# Fitting an antibody Fv to a DUF7768 domain-containing protein

A helix-borne tryptophan is the landmark of this site on the target, a DUF7768 domain-containing protein. Beside it lie a mostly nonpolar loop with an arginine and a second loop bearing acidic side chains. Every structure and binding effect here is computed rather than measured.

Target sequence: MAIVYIASPYKALAVRESQRKAWAISIATQECLKIMRECEGFTPVSPILQFSYLDEEKHREIALKMGLELLKASDYIYMSTHEDAKYSQGMQEELALAKKLGIKELTLDLPL

Starting Fv: VH: QVQLQESGPGLVKPSQTLSLTCSFSGFSLSMRLLAVGWIRQPSGKGLEWLAYIDYRGDTYYNPSLKSRLTISKDTSKNQVSLKITSVTAADTAVYFCARHQKLRYDYWGQGTLVTVSS VL: DIQMTQSTSSLSASVGDRVTITCRASQRIDNALAWYQQKPGKAVKLLIYYGSRERSGVPSRFSGSGSGTDYTLTISSLQQEDFATYFCQQGDDLPFTFGQGTKLEIK

Folding the sequences together gives this model.
Amino acid sequence: MAIVYIASPYKALAVRESQRKAWAISIATQECLKIMRECEGFTPVSPILQFSYLDEEKHREIALKMGLELLKASDYIYMSTHEDAKYSQGMQEELALAKKLGIKELTLDLPL
Amino acid sequence: QVQLQESGPGLVKPSQTLSLTCSFSGFSLSMRLLAVGWIRQPSGKGLEWLAYIDYRGDTYYNPSLKSRLTISKDTSKNQVSLKITSVTAADTAVYFCARHQKLRYDYWGQGTLVTVSS
Amino acid sequence: DIQMTQSTSSLSASVGDRVTITCRASQRIDNALAWYQQKPGKAVKLLIYYGSRERSGVPSRFSGSGSGTDYTLTISSLQQEDFATYFCQQGDDLPFTFGQGTKLEIK
């Protein structure tokens, strides 16, 4: 069973600020469900879902560090295909770090 | 493969109630943060937002028509309905339903023409 | 209500032209602005959201720019299929409001 780190947008989402966290959780949830449905033998892990109990302002630095440890423990990275993902600096940083660490990118076609 | 389709009466007499139904597929209003709204376009005029209903069942109306509008949903049937009471010729328009999320309407139906005429 | 003004109601242009359509909001809308394409008998199509972000599947010749109150849709090299009506919409505050539309016609 391989672990797949789910990179998905947060700050880059074109949404109302009051709904940002809720949208980020919804998108991360849908990406995790997509991996579960389409990829046997993979366990999706999302830093957004995993650390949703943290306060974004108060815990920002520790949440970033914990997310890095989650990525280091993962076998693959999956980059969300959400339309705002291409505007996410954080996702590009996660991808660049994954490449540096030898963590492979899992790619899927659009939903079958 | 999000799709929406409007259905309506085509012709309505003045003072009657106009009833419209939006049937959609490829999503559900049980999904968080989504809404379905109604927009109309009178012949030769711009677009006017009428109402939307969100995944929670909360309703929002254009204040200029608020007293005449009722929007409702049937989540299990993937349907949203709009009623407009006491119609006049000014309510003659093409009526669109569309899905709202993230500050925009990302999928629209093709529209249905409703004519208010004696 | 937030009023959306498109100063031009129609434009004539030829295939290959660069076309610019402007939209002004009566107050700041913080990039909560979308551009739509409307053709008779067809579903309205979202082109640009959040002021400048191109929707997936929209040709790269369509671009959006602007901020605050002033927004612009640009078509960099007009194609035959681009002759349509274009309108902007603010999503910042209820009621949602649309520009009156700009009809793009063959010269």

Numbering is sequential along each chain. Binder residues carry VH or VL, and unlabelled residues belong to the target. Each round mutates the parent, meaning the best design so far.

At the start, VH Leu33, VH Gln101 and VH Lys102 gather around that tryptophan, Trp23. CDR-H3 and the VL chain share the loop from Ala12 to Arg16 and the acidic pair, Glu83 and Asp84.

## The VL side and the target loops

Round 1 tries VL Y50F + VL F96R, and computed binding goes down sharply. In the parent, VL Tyr50 in CDR-L2 rests against Ala14, while VL Phe96 in CDR-L3 grazes Arg16. The mutant has no reliable modelled pose. A new positive charge near Arg16 could be repulsive, but the lost tyrosine hydroxyl may also matter.

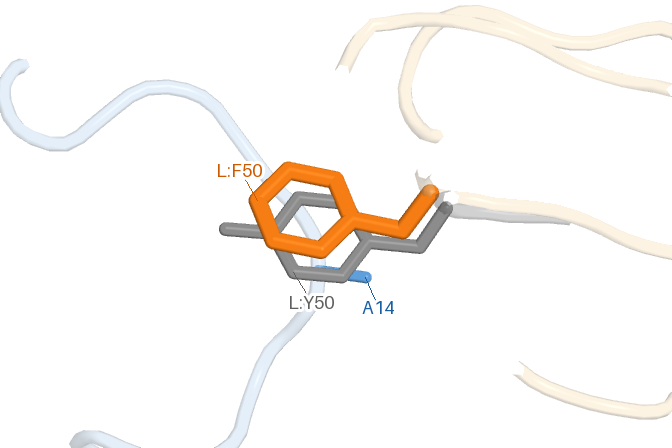
VL Y50F beside Ala14, with the old side chain gray, the new one orange and the target blue. Each close-up shows one of several predicted models, with close polar atoms joined by dashes; the text counts only contacts that most of the models share.

In round 2, VL E54L + VL D92E leaves predicted binding about level, so the parent stays. VL position 54 only brushes Tyr87 with either side chain. VL position 92 hydrogen-bonds to Arg16 through its backbone, which may be why a longer acid is tolerated.

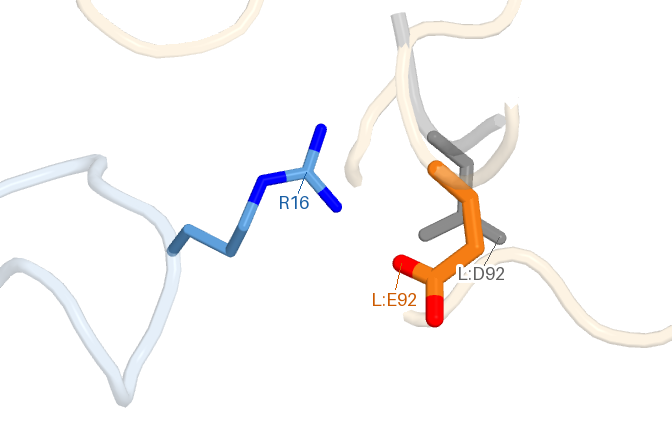
VL D92E next to Arg16.

Round 3 makes VL R53H, which comes out far behind in the prediction. VL Arg53 does three jobs from CDR-L2: it hydrogen-bonds to the Ala12 backbone, forms a salt bridge with Asp84 and lies against Tyr87. The histidine variant cannot be placed with confidence. Shorter and mostly neutral, histidine probably cannot link the two loops as arginine does.

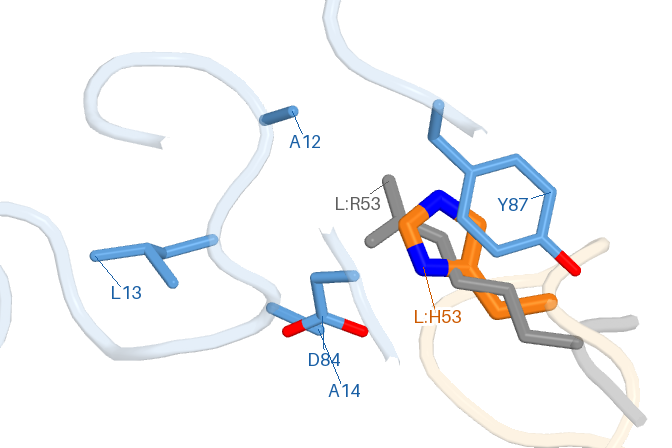
VL R53H among Ala12, Ala14, Asp84 and Tyr87.

## CDR-H3 and the acidic pair

Round 4 brings VH K102G, and computed binding goes up. The lysine sits against Val15 and Trp23 and hydrogen-bonds to His82, whereas glycine keeps only faint contact with the first two. The contacts alone do not explain the gain, though glycine may relieve crowding or backbone strain in CDR-H3. This variant becomes the parent.

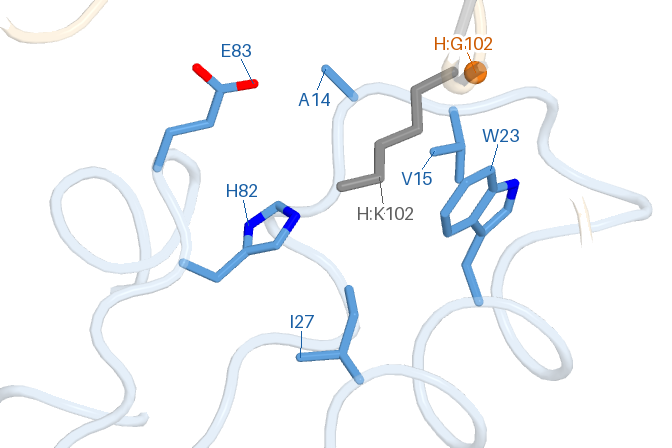
VH K102G with Val15, Trp23 and His82 nearby.

VH L103D + VH R104N, in round 5, is predicted to diminish binding greatly. VH Leu103 covers Val15 and Arg16, while VH Arg104 hydrogen-bonds to the Ala14 backbone and pairs with both Glu83 and Asp84. No dependable pose emerges for the mutant. Putting an acid against valine and removing the cation beside two carboxylates both look costly, but their effects cannot be separated here.

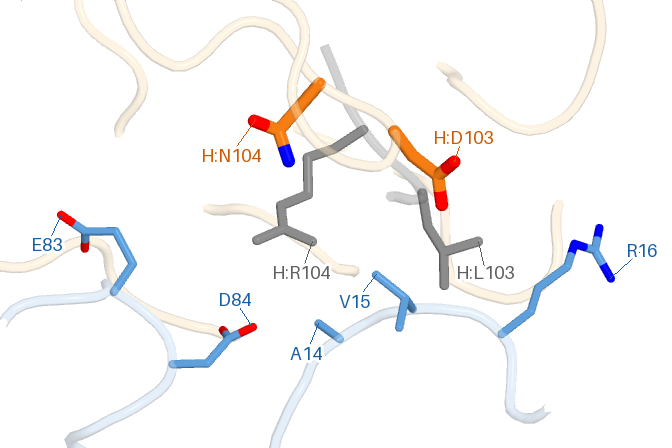
VH L103D + VH R104N facing Ala14, Val15, Arg16, Glu83 and Asp84.

Round 6 tests VH R32H + VL Y49N, and the pair comes out behind in the prediction. In CDR-H1, VH Arg32 skims Ala22 and Ser26, and histidine skims only Ser26. The framework residue VL Tyr49 lies across Ala14, Glu83 and Asp84 and hydrogen-bonds to Asp84, while asparagine hardly reaches Ala14. The backbone bonds from VL Gly91 and VL Asp92 to Arg16 also disappear. Losing the tyrosine seems the likelier cause, although it is not tested alone.

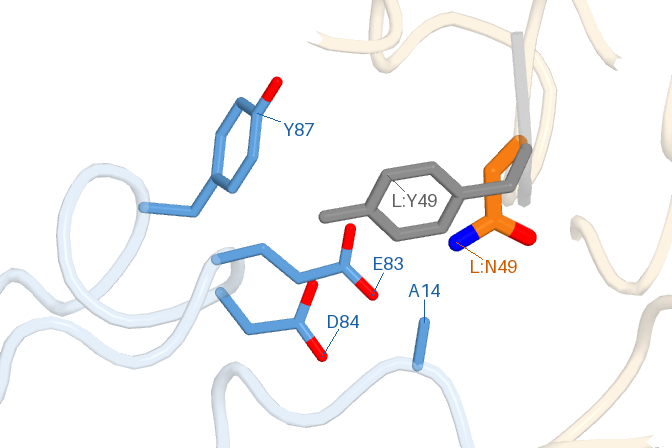
VL Y49N opposite Ala14, Glu83 and Asp84.

With VL R53K in round 7, computed binding goes down steeply. The arginine's links to Ala12, Asp84 and Tyr87 give way to a complex too uncertain to interpret. Since lysine keeps the positive charge, charge alone appears insufficient. Arginine's flat guanidinium group can donate hydrogen bonds in several directions while lying against a ring.

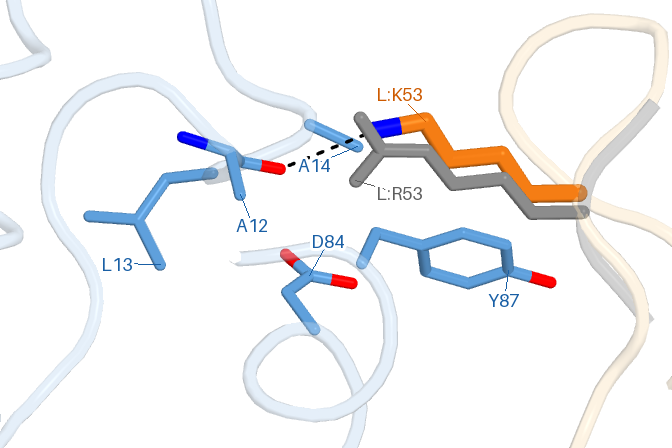
VL R53K near Ala12, Asp84 and Tyr87.

Round 8 combines VH R32G + VH R104K and is predicted to boost binding. VH Gly32 makes only glancing contacts, now with Trp23, Ser26 and Gln30. VH Lys104 keeps the salt bridge to Glu83 but gives up Asp84 and the Ala14 backbone. VH Leu103 also loses its packing against Arg16, as does VL Tyr49 against Asp84. These losses do not account for the gain, and neither mutation can take the credit alone. Both carry forward.

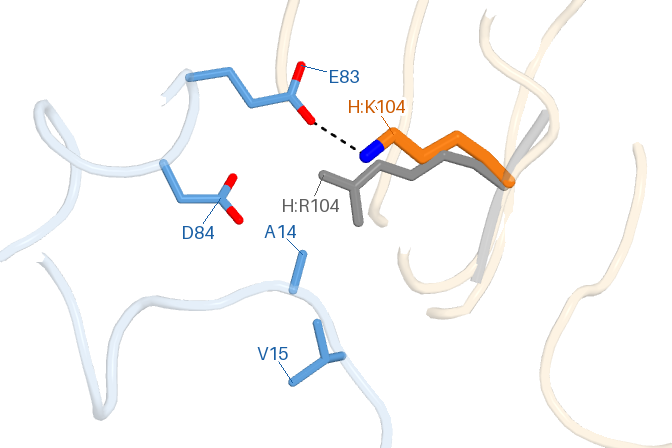
VH R104K beside Ala14, Glu83 and Asp84.

## The Trp23 helix and its neighboring loops

In round 9, VH L33F + VH G102S comes out behind in the prediction. Phenylalanine keeps the leucine's contacts with Ala22 and Trp23 and adds Ser26. Serine gains a hydrogen bond to the Ala14 backbone and presses on Val15, where glycine made only light contact. Meanwhile, VH Gln101 loses a hydrogen bond to Glu83, so the added bulk may shift CDR-H3 unfavorably.

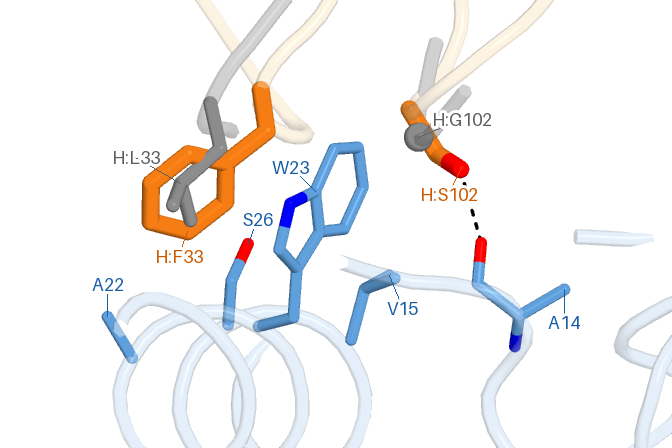
VH L33F + VH G102S with Ala14, Val15, Ala22, Trp23 and Ser26.

Round 10 tries VL R53F, which is predicted to diminish binding severely. The mutant yields no trustworthy pose. A phenyl ring could in principle replace the arginine's contact with Tyr87, but it offers neither a hydrogen bond to Ala12 nor a charge for Asp84.

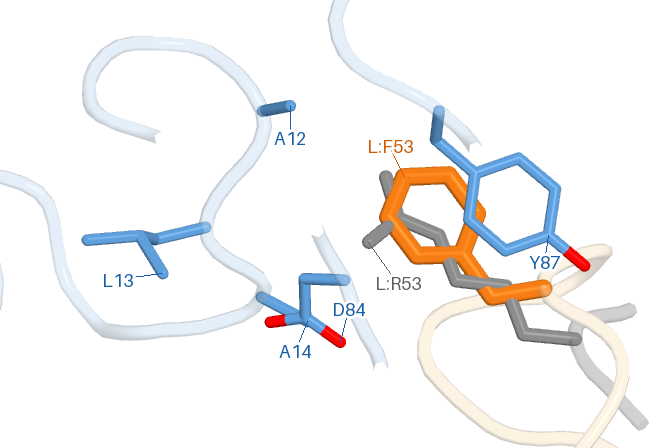
VL R53F alongside Ala12, Asp84 and Tyr87.

For VH G102F + VL Y49N in round 11, computed binding goes far down. The parent's glycine lies close to Ala14, Val15 and Trp23, and its tyrosine meets Ala14 and Glu83 and hydrogen-bonds to Asp84. The mutant's placement is uncertain. A ring may not fit where glycine sits, but VL Y49N also appeared in the losing pair of round 6, so both could contribute.

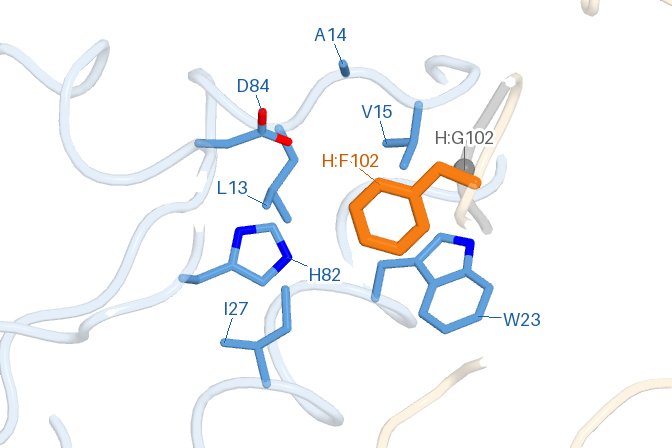
VH G102F amid Ala14, Val15, Trp23, Ile27 and His82.

Round 12 takes VH L33F alone, and it comes out behind in the prediction. As in round 9, the ring adds Ser26 to the contacts with Ala22 and Trp23, and VH Gln101 loses its bond to Glu83. A new backbone hydrogen bond from VL Glu54 to Tyr87 does not make up the difference. Phenylalanine is thus unfavorable even without the serine, perhaps because it is too bulky or rigid against this helix.

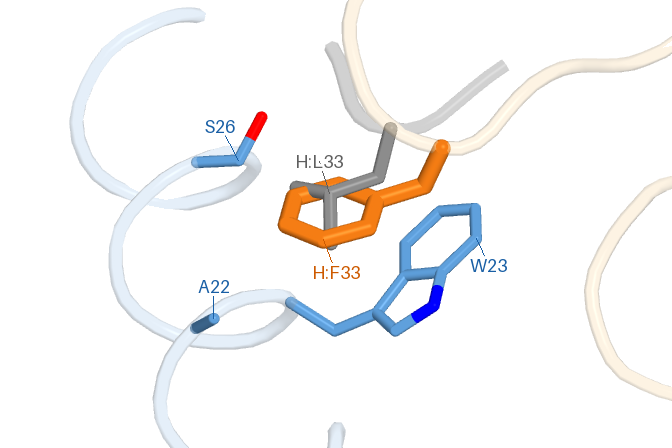
VH L33F against Ala22, Trp23 and Ser26.

Round 13 introduces VH L33M + VH K104R, and computed binding goes up. Methionine covers Ala22 and Trp23 as leucine did, with a more flexible, unbranched chain. The restored arginine keeps Glu83 and regains Asp84 and the Ala14 backbone. VH Gln101 switches its hydrogen bond from Glu83 to His82, while VL Gly91 loses its bond to Arg16. Either a better helix fit or the arginine's wider network could be responsible, and both mutations enter the parent.

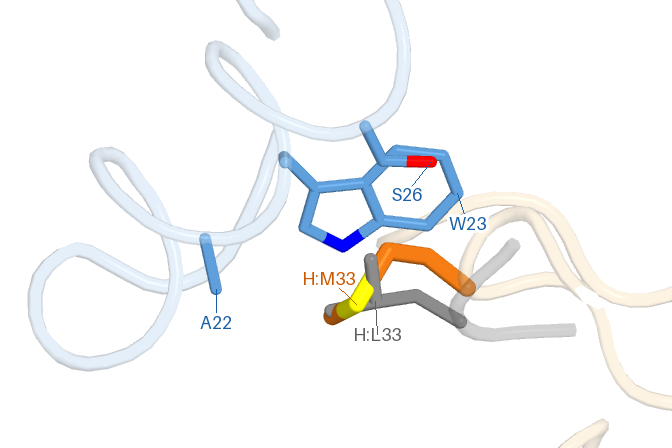
VH L33M beside Ala22, Trp23 and Ser26.

VH Q101Y, in round 14, is predicted to boost binding. Tyrosine keeps both roles of the glutamine, resting on Trp23 and hydrogen-bonding to His82, and its ring probably offers the tryptophan a broader surface. Backbone hydrogen bonds form from VH Met31 to Ser26 and from VL Gly91 to Arg16. In exchange, VH Leu103 loses packing against Ala14 and VH Arg104 loses its salt bridge to Asp84. The tyrosine carries forward.

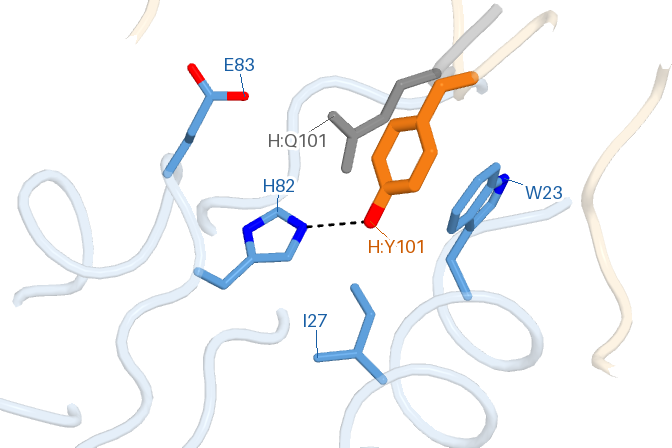
VH Q101Y with Trp23, Ile27, His82 and Glu83.

## The VL framework and CDR-H1

Round 15 makes VL Y49F + VL S56D, which comes out far behind in the prediction. Phenylalanine still meets Ala14 and Glu83 but loses both the packing and the hydrogen bond with Asp84. In CDR-L2, VL Ser56 only grazed Glu83, whereas aspartate forms a salt bridge with Lys86. The missing hydroxyl is a plausible cause, as is an extra acid near the acidic loop.

The contacts also shift across VH. VH Arg104 regains Asp84 and VH Met33 trades Gln19 for Ser26, while VH Met31 loses its bond to Ser26 and VH Leu34 its packing against Trp23.

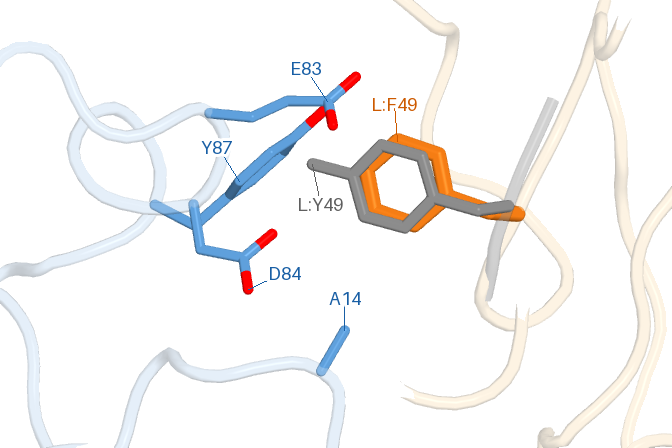
VL Y49F facing Ala14, Glu83 and Asp84.

With VH M33F in round 16, computed binding goes down. Methionine spans Gln19, Ala22 and Trp23, and phenylalanine exchanges Gln19 for Ser26. VH Met31 loses its backbone bond to Ser26, VH Leu34 eases off Trp23, and VL Tyr49 no longer packs against Asp84. As before, a ring here seems to disturb contacts elsewhere.

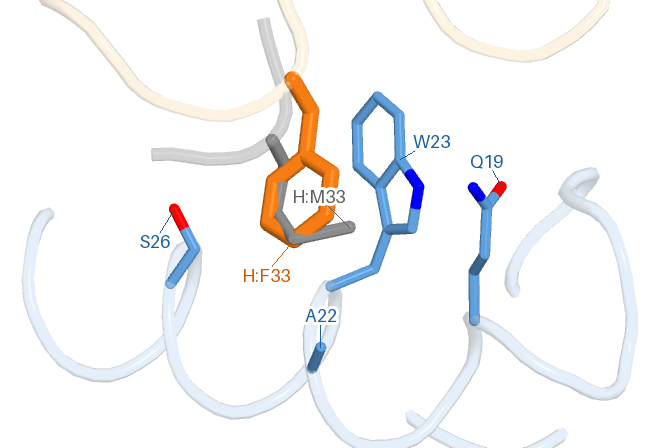
VH M33F along Gln19, Ala22, Trp23 and Ser26.

## The whole interface

The best design is the one from round 14, which comes out far ahead of the start in the prediction and has a confidently modelled interface. It differs from the start by VH R32G + VH L33M + VH Q101Y + VH K102G.

Final Fv: VH: QVQLQESGPGLVKPSQTLSLTCSFSGFSLSMGMLAVGWIRQPSGKGLEWLAYIDYRGDTYYNPSLKSRLTISKDTSKNQVSLKITSVTAADTAVYFCARHYGLRYDYWGQGTLVTVSS VL: DIQMTQSTSSLSASVGDRVTITCRASQRIDNALAWYQQKPGKAVKLLIYYGSRERSGVPSRFSGSGSGTDYTLTISSLQQEDFATYFCQQGDDLPFTFGQGTKLEIK

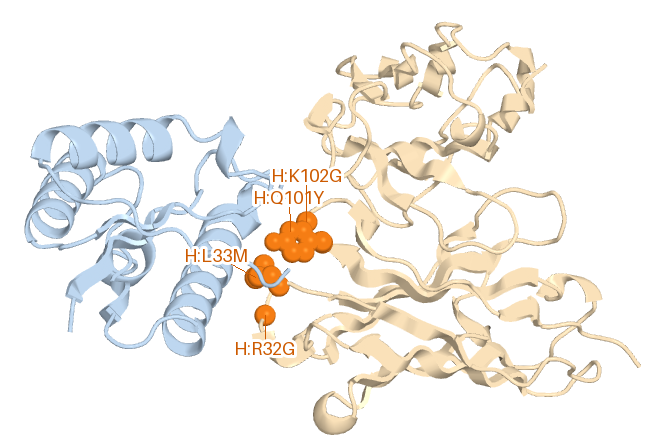
The final complex, with the target pale blue, the binder pale orange and side chains that differ from the start as orange spheres.

Around Trp23, the predictions favor a nonpolar surface built from VH Met33, VH Leu34 and VH Tyr101, with the tyrosine also hydrogen-bonding to His82. They favor glycine at VH position 102 and an aliphatic side chain over phenylalanine at VH position 33. VH Met31 extends the helix contact to Ser26 and Gln30.

Along the loops, they favor VL Arg53 and VL Tyr49, both engaging Asp84, with VL Tyr50 on Ala14 and a hydrophobic VH Leu103 over Val15 and Arg16. VH position 104 is positively charged in every parent, and the backbones of VL Gly91 and VL Asp92 hold Arg16 in the final model.

The clearest change to avoid is replacing VL Arg53, where even lysine is predicted to cost a great deal. The paired mutations also caution against removing the VL Tyr49 hydroxyl, enlarging VH Gly102, or putting an acid at VH position 103 or an arginine at VL position 96.